Shaping a nanobody against a halobacterial DUF5615 protein

The target is a DUF5615 domain-containing protein from Halobacteria, and the sequence used here may cover just one domain of it.

Target sequence: MITFCTDEHVPSVFITTLRSNDYDVVRATDVFGEGTDDAQLLEYCGEHDRILLTHDKKDFSGTIGETVAHAGIVIYTDPVFLRRDPETAVRTLDRIFDHYPQKELANKRIWLDQWRT

The binder is a 118-residue nanobody that starts as: QVQLVESGGGLVQPGGSLRLSCAASGFTLSNYNVNWYRQVPGQGLEWVTSINDDGYTAYADSVKGRFTVSRDNPKSTVSLQMNSLKPEDTGVYYCMALDTDNPELYHWGQGTQVTVSS

Computed backbone of the complex, before any changes:
């Protein structure tokens, strides 16, 4: 079972769809409430062996993502995809994990858009 | 006043080329991810390509190898070069710019018509 942590911006319908397809998802707001710091969130995910699912923030694609040890980051640039076609977005994630065991994502960043068809 | 404006659409024969432009007015694209979509009659909105703020690209399988997206941050523009056009590429093409820090802050263009017909 793949384990995710999501930031507050991931569409709720996508979180529900992930959970319905055997993904174990923790939301940042469930752990920290509102106003979670990006570095703190990434550190939490690494400590709990959860892949961070987030939109393409500069900090996660840059300095924080390069310097904070983590369990993997999956980045998306199209929230419309996640909101309007969540089942296809889940199948896109399935393709990623067919190629990479979850442990191999440690300290790596994967851009979801490059796995779309 | 913030606007995102597509241009460069038109009528072209199969096998031809067009270059679309997506230009920001009232803001700069340097901190934005840009997606291209097309509205195909009878099929709804279809994702075409993405370019992130760092310039990495992704393409739908239906356009891969034929379309090239690029950005020119000093000019606040993103371009879509469309080669080897087919009748099924006909549609209204929209760009959407998404702020990298706030994914709830985004702008859609008005669309530009592309028609591929003999």
């Amino acid at each position: 079972m793949i384990t995710f942590c999501t930031d507050e911006h991931v569409p709720s319908v996508f979180i529900t769809t992930l959970r319905s397809n055997d993904y174990d998802v923790v939301r940042a707001t469930d752990v920290f409430g509102e106003g979670t710091d990006d570095a703190q969130l990434l550190e939490y995910c690494g400590e709990h062996d959860r892949i961070l699912l987030t939109h393409d923030k500069k900090d996660f694609s840059g300095t924080i993502g390069e310097t904070v040890a983590h369990a993997g980051i999956v980045i998306y640039t199209d929230p419309v995809f996640l909101r309007r076609d969540p089942e296809t977005a889940v199948r896109t994630l399935d393709r990623i994990f067919d190629h990479y065991p979850q442990k191999e994502l440690a300290n790596k960043r994967i851009w979801l858009d490059q796995w779309r068809t | 006043q913030v606007q995102l404006v597509e241009s460069g659409g038109g009528l072209v024969q199969p096998g031809g080329s067009l270059r679309l432009s997506c230009a920001a007015s009232g803001f700069t694209l340097s901190n934005y991810n840009v997606n291209w979509y097309r509205q195909v009659p009878g099929q709804g909105l279809e994702w075409v390509t993405s370019i992130n703020d760092d310039g990495y690209t992704a393409y739908a399988d239906s356009v891969k190898g034929r379309f090239t997206v690029s950005r020119d941050n000093p000019k606040s523009t993103v371009s879509l070069q469309m080669n080897s056009l087919k009748p099924e590429d006909t549609g209204v093409y929209y760009c959407m710019a998404l702020d990298t820090d706030n994914p709830e802050l985004y702008h859609w263009g008005q669309g530009t018509q592309v028609t591929v017909s003999s």

Numbering is sequential along each chain and follows no antibody scheme. The target's site includes His9, a charged stretch from His55 to Ser61, a patch from Thr77 to Arg83, and a C-terminal segment from Trp111 to Thr117. Every structure and outcome here is a computed prediction, with nothing measured in a lab. Each trial alters the best design so far, called the incumbent.

Trial 1 makes Leu98Gly and Asp101Gly in CDR3, and predicted association is disfavored relative to the starting design. Leu98 rests against target Pro79, while Asp101 grazes target His55. The variant cannot be placed reliably, perhaps because two glycines remove packing and loosen the loop.

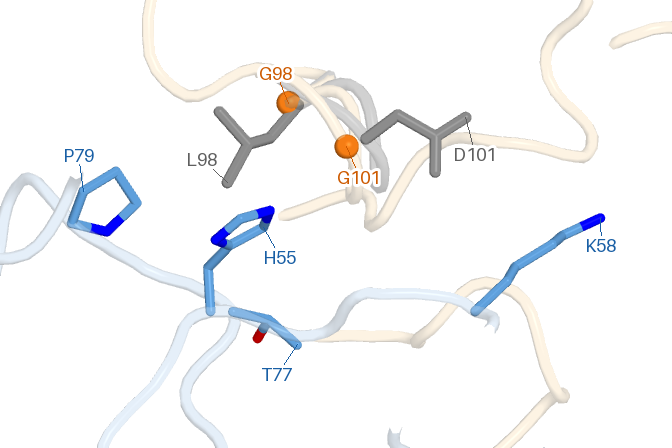
Leu98Gly and Asp101Gly overlaid on the earlier pose, with old side chains gray, new ones orange, and target residues, including His55 and Pro79, blue. Dashes in these pictures mark polar contacts in a single prediction; only those that persist from model to model count as bonds in the text.

In trial 2, Asn33Asp in CDR1 and Glu104Gln in CDR3 are predicted to make a far superior binder. Asp33 keeps the packing against target Asp56 and Thr77, despite bringing two negative charges together. Gln104 brushes target His9, where glutamate had no steady partner, and binder Asn35 gains a hydrogen bond to target Thr77. Neither substitution can take sole credit, and both pass into the new incumbent.

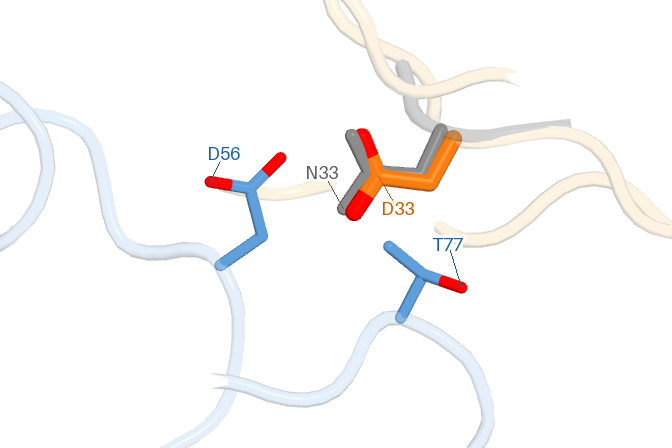
Asn33Asp beside target Asp56 and Thr77.

Think of trial 3, Asp54Glu in CDR2 with Pro103Arg in CDR3, as a large downgrade to predicted binding. Asp54 forms a salt bridge with target Lys58, and Pro103 nestles against target His9 and His55. Longer side chains may fit these places poorly, but no dependable binding arrangement emerges to show it.

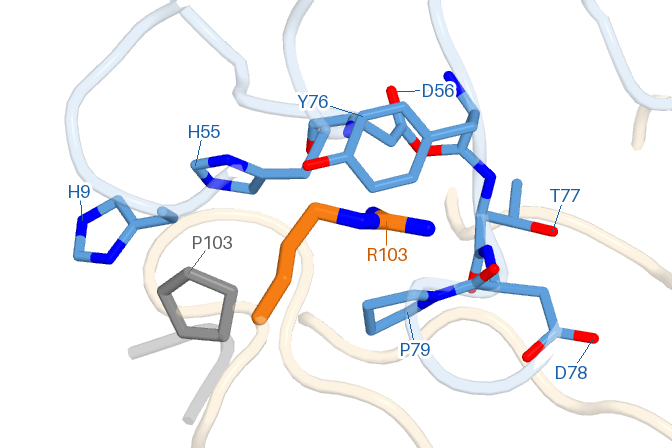
Pro103Arg overlaid on the earlier pose, near target His9 and His55.

In trial 4, there is reason to expect that Thr57Arg in CDR2 makes binding much weaker. Thr57 hydrogen-bonds to target Gln114 through its backbone, which arginine could also do. The variant's placement is uncertain, so blaming the added bulk or charge is an inference.

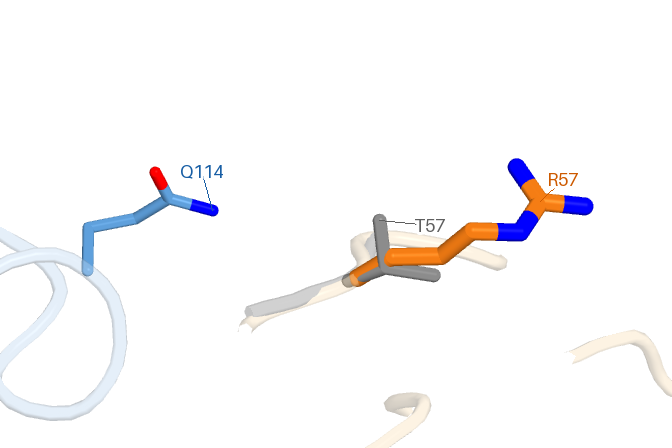
Thr57Arg overlaid on the earlier pose, near target Gln114.

For trial 5, with Asp53Asn in CDR2 and Thr100Lys in CDR3, modelled association is strongly disfavored. Asp53 pairs with target Lys58 while lying near the like-charged target Asp56, and the Thr100 backbone bonds to target His55. The variant finds no convincing fit, possibly because it removes an acid and adds a positive charge near the target's lysines.

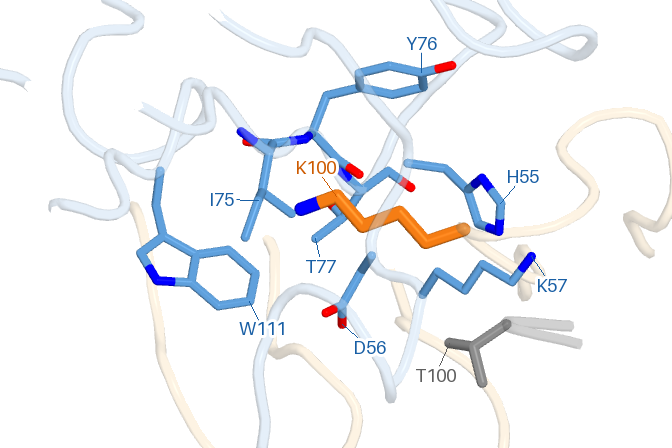
Thr100Lys overlaid on the earlier pose, near target His55, Asp56 and Lys57.

In trial 6, Ala58Gly in CDR2 is predicted to leave the binder far inferior to the incumbent. Alanine sits against target Asp113 and Gln114, whereas glycine only skims target Trp111. The binder shifts, and its Asp33 leaves target Asp56 and Thr77 for a salt bridge with target Lys57. One methyl group apparently helps hold the interface in register.

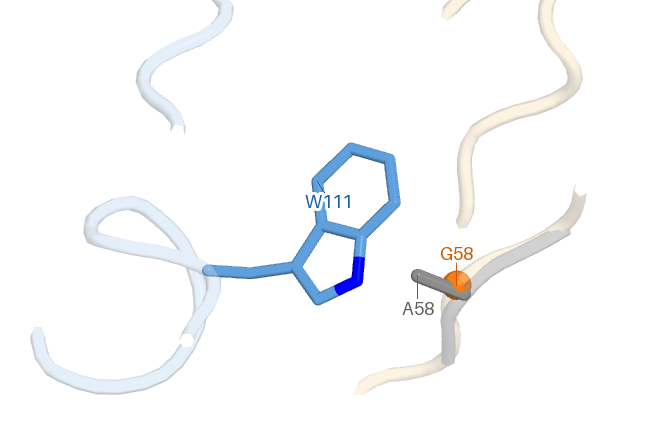
Ala58Gly near target Trp111, with the old binder overlaid on the new pose.

Trial 7, Tyr106His in CDR3, amounts to a large downgrade in computed binding. Tyrosine leans on target Val80 and hydrogen-bonds to target Arg83. The shorter histidine may serve neither partner well, though the model cannot position this variant with confidence.

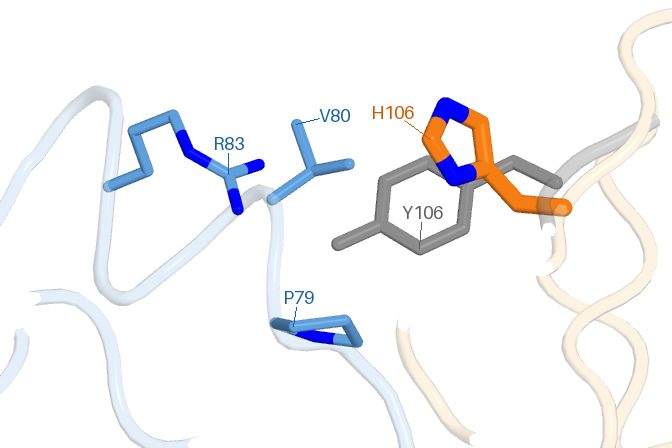
Tyr106His overlaid on the earlier pose, near target Pro79, Val80 and Arg83.

In trial 8, Asp54Glu alone is expected to make binding much weaker. Glutamate gives up the salt bridge to target Lys58 for a faint touch on target Ser61, and binder Asp53 loses its bridge too. The charge is unchanged, which points to side-chain length. This substitution could account for trial 3, leaving the effect of Pro103Arg unknown.

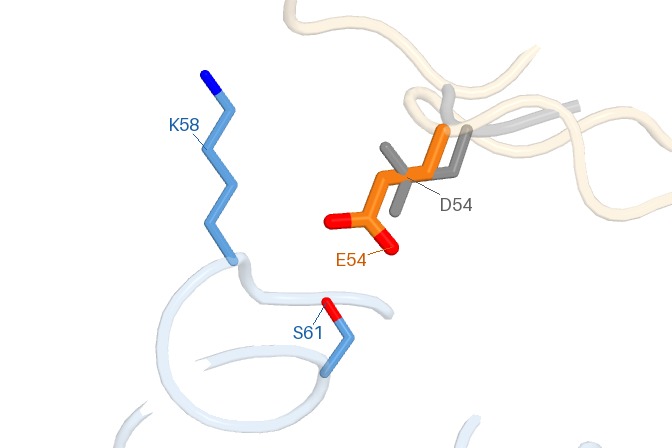
Asp54Glu beside target Lys58 and Ser61.

With Gln104Glu and Tyr106Lys in trial 9, predicted association falls far behind the incumbent's. The first restores an acid near target His9, and the second replaces the ring by target Val80 with a positive charge near target Arg83. Repulsion is plausible, but there is no trustworthy arrangement to inspect.

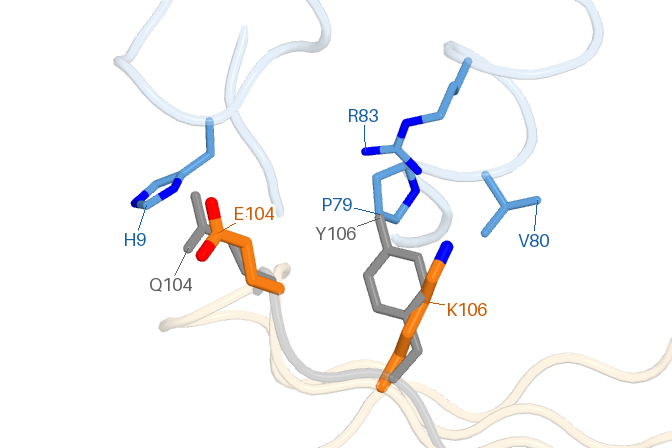
Gln104Glu and Tyr106Lys overlaid on the earlier pose, near target His9, Val80 and Arg83.

In trial 10, Tyr56Met in CDR2 and Thr100Lys yield a binder modelled as far inferior. Tyr56 lies against target Trp111 and Gln114, and Thr100 bonds to target His55. As in trial 5, a variant carrying Lys100 has no clear placement, although losing the aromatic ring could matter as much.

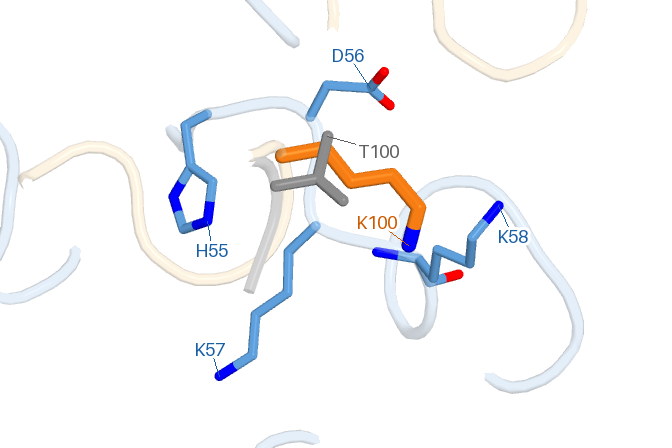
Thr100Lys overlaid on the earlier pose, near target His55, Lys57 and Lys58.

Think of trial 11, Tyr56Val with Leu98Tyr, as a steep downgrade to predicted binding. Val56 still reaches target Trp111 but loses target Gln114, while Tyr98 keeps target Pro79 and adds target His55. Binder Asp53 and Asp54 both lose their bridges to target Lys58, so the extra packing seems outweighed by losses elsewhere.

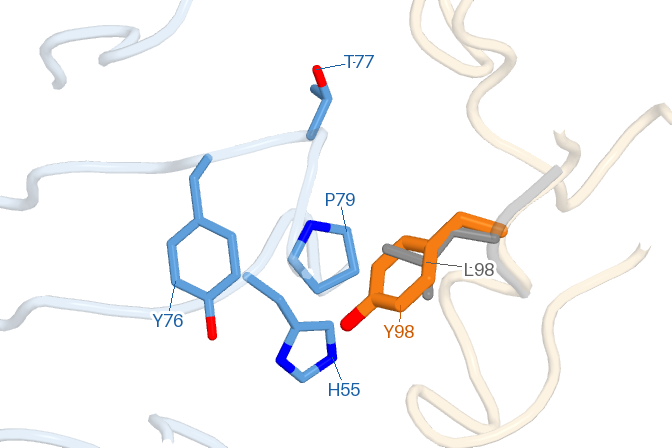
Leu98Tyr beside target His55 and Pro79.

In trial 12, there is reason to expect that Met96Ala and Thr100Ile in CDR3 make binding weaker. Ala96 loses methionine's light contact with target Asp78 and Val80. Ile100 keeps the backbone bond to target His55 and adds packing against target Asp56 and Lys58, while binder Tyr106 gains a hydrogen bond to target Asp78. These contacts do not readily explain the decline.

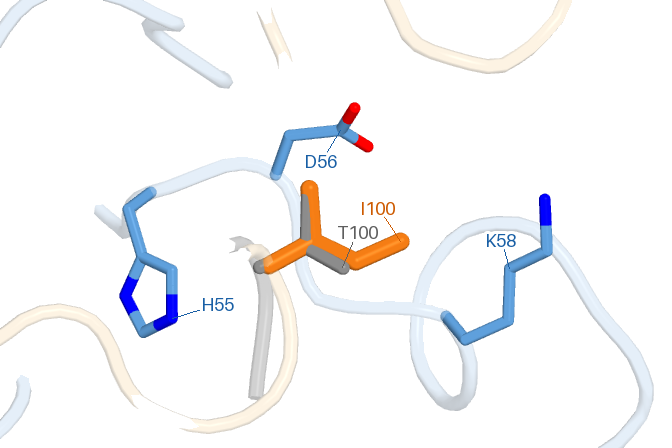
Thr100Ile beside target His55, Asp56 and Lys58.

For trial 13, carrying Asp33Pro in CDR1 and Ser50Leu in CDR2, computed association is heavily disfavored. Asp33 sits against target Asp56 and Thr77, and Ser50 hydrogen-bonds to target Asp113. Proline constrains the backbone and leucine lacks a hydroxyl, so either might explain why the model settles on no reliable fit.

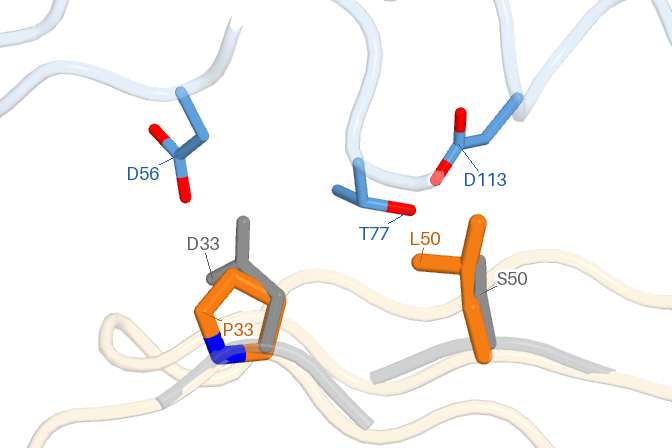
Asp33Pro and Ser50Leu overlaid on the earlier pose, near target Asp56, Thr77 and Asp113.

In trial 14, Asp53Tyr and Thr57Ser are predicted to make the binder superior to the incumbent. Tyr53 lies against target Asp56 and Lys58 and hydrogen-bonds to target Ser61, while Ser57 keeps the backbone bond to target Gln114. Target Lys58 loses its bridges to binder positions 53 and 54 but gains a hydrogen bond with binder Asn31. New packing and relief of repulsion near target Asp56 may repay that loss. Both substitutions are carried forward.

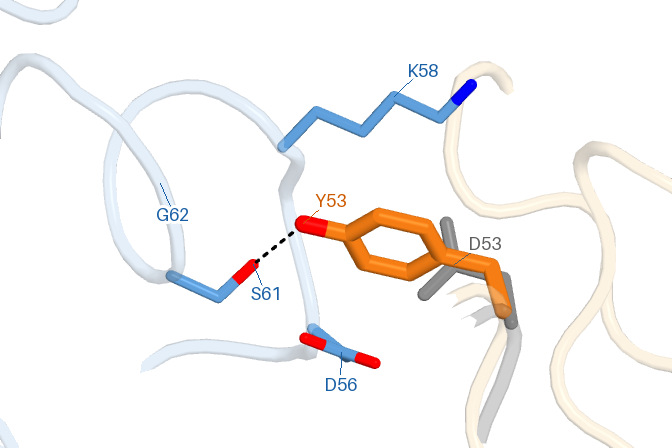
Asp53Tyr beside target Asp56, Lys58 and Ser61.

Trial 15, Tyr53Lys with Ser57Ala, is a large downgrade to modelled binding. The variant's position is unresolved. Alanine could in principle keep the backbone bond to target Gln114, so suspicion leans toward swapping the tyrosine ring for a positive charge beside target Lys58.

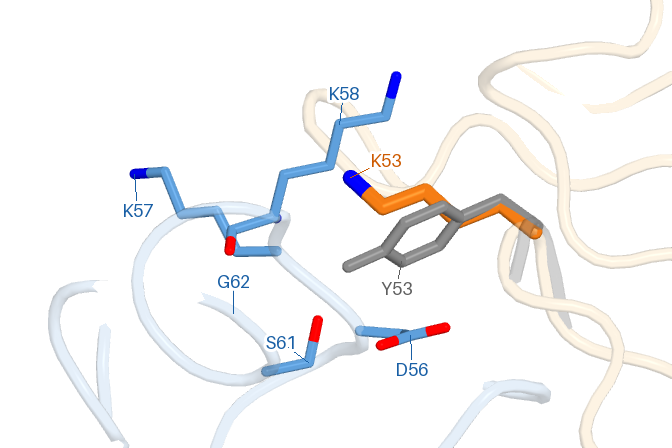
Tyr53Lys overlaid on the earlier pose, near target Asp56, Lys58 and Ser61.

In trial 16, Asp33His and Tyr53Asn are expected to weaken binding greatly. Both original residues contact target Asp56, and the variant has no dependable placement. Histidine may crowd that spot, or asparagine may be too short to reach target Ser61 as tyrosine does.

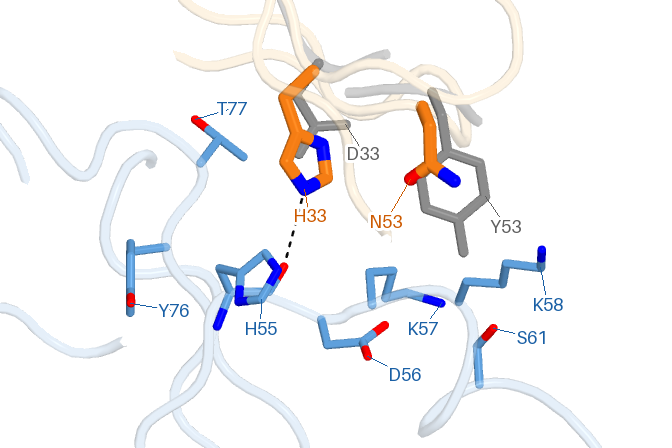
Asp33His and Tyr53Asn with target Asp56, Lys58, Ser61 and Thr77.

For the binder carrying Tyr106Glu in trial 17, predicted association is favored over the incumbent's. Tyrosine's packing against target Pro79 and Val80 and its hydrogen bond to target Arg83 give way to a salt bridge with that arginine. In the binder's framework, Tyr37 gains packing against target Asp78 and Val80, and Trp108 also meets that valine. Both charge pairing and repacking may contribute, and Glu106 joins the incumbent.

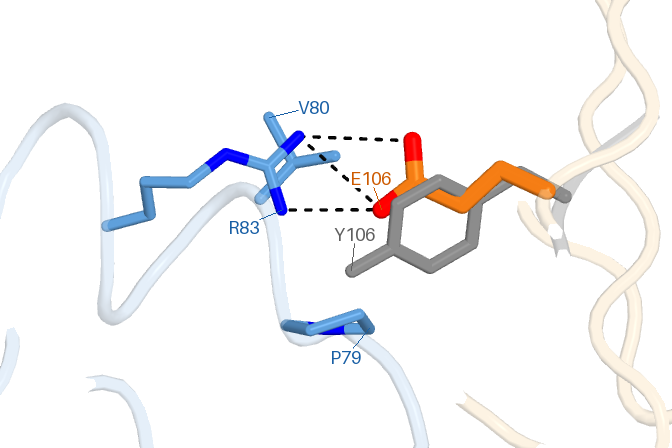
Tyr106Glu beside target Pro79, Val80 and Arg83.

In trial 18, Asn52Ser in CDR2 and Gln104Thr give a binder predicted to be far inferior. Position 52 trades a hydrogen bond to target Asp56 for contact with target Trp111, and position 104 nearly loses touch with target His9. Both replacements are shorter, suggesting that reach matters in at least one place.

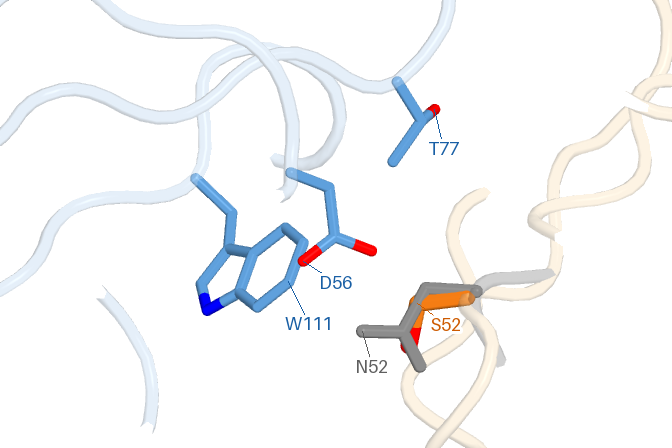
Asn52Ser beside target Asp56, Thr77 and Trp111.

Think of trial 19, Glu106Met, as roughly neutral for predicted binding. Methionine exchanges the bridge to target Arg83 for packing against target Val80. Binder Tyr37 and Trp108 lose that valine, and binder Thr100 loses its packing against target Asp56. Hydrophobic contact can apparently stand in for the salt bridge, but the incumbent keeps Glu106.

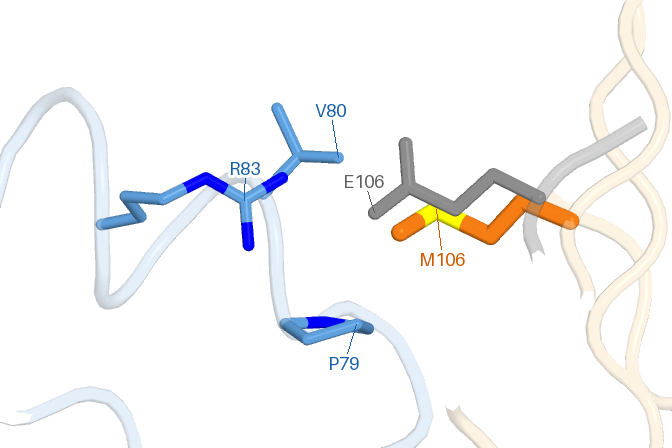
Glu106Met beside target Pro79, Val80 and Arg83.

The best design overall comes from trial 17 and carries Asn33Asp, Asp53Tyr, Thr57Ser, Glu104Gln and Tyr106Glu. Its interface is modelled with confidence, and it is predicted to bind far better than the starting nanobody.

Final sequence: QVQLVESGGGLVQPGGSLRLSCAASGFTLSNYDVNWYRQVPGQGLEWVTSINYDGYSAYADSVKGRFTVSRDNPKSTVSLQMNSLKPEDTGVYYCMALDTDNPQLEHWGQGTQVTVSS

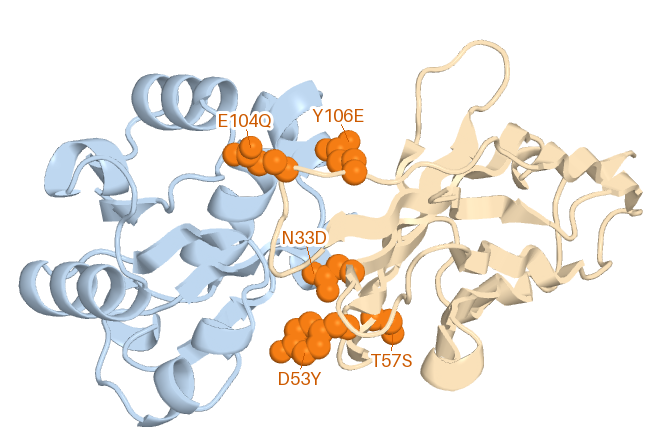
The final complex, with the target pale blue, the binder pale orange, and side chains that differ from the start as orange spheres.

Along the target's charged stretch, the predictions favor a binder with Asp33, a hydrogen-bonding Asn52, an aromatic Tyr53 and a short Asp54, with Thr100, Pro103 and a neutral Gln104 facing the target's histidines. Asp33 and Gln104 are supported only as a pair, as are Tyr53 and Ser57. Against the target's C-terminal segment, the favored binder keeps a hydroxyl at 50, a ring at 56, a small residue at 57 and alanine at 58. By target Pro79, Val80 and Arg83, it offers Leu98, framework packing, and at 106 either glutamate for the arginine or methionine for the valine.

The predictions argue most directly against glutamate at binder position 54, arginine at 57, glycine at 58 and histidine at 106. They also discourage added positive charge at this interface: every variant that introduces lysine or arginine is predicted to bind far worse, although only Thr57Arg tests such a change alone.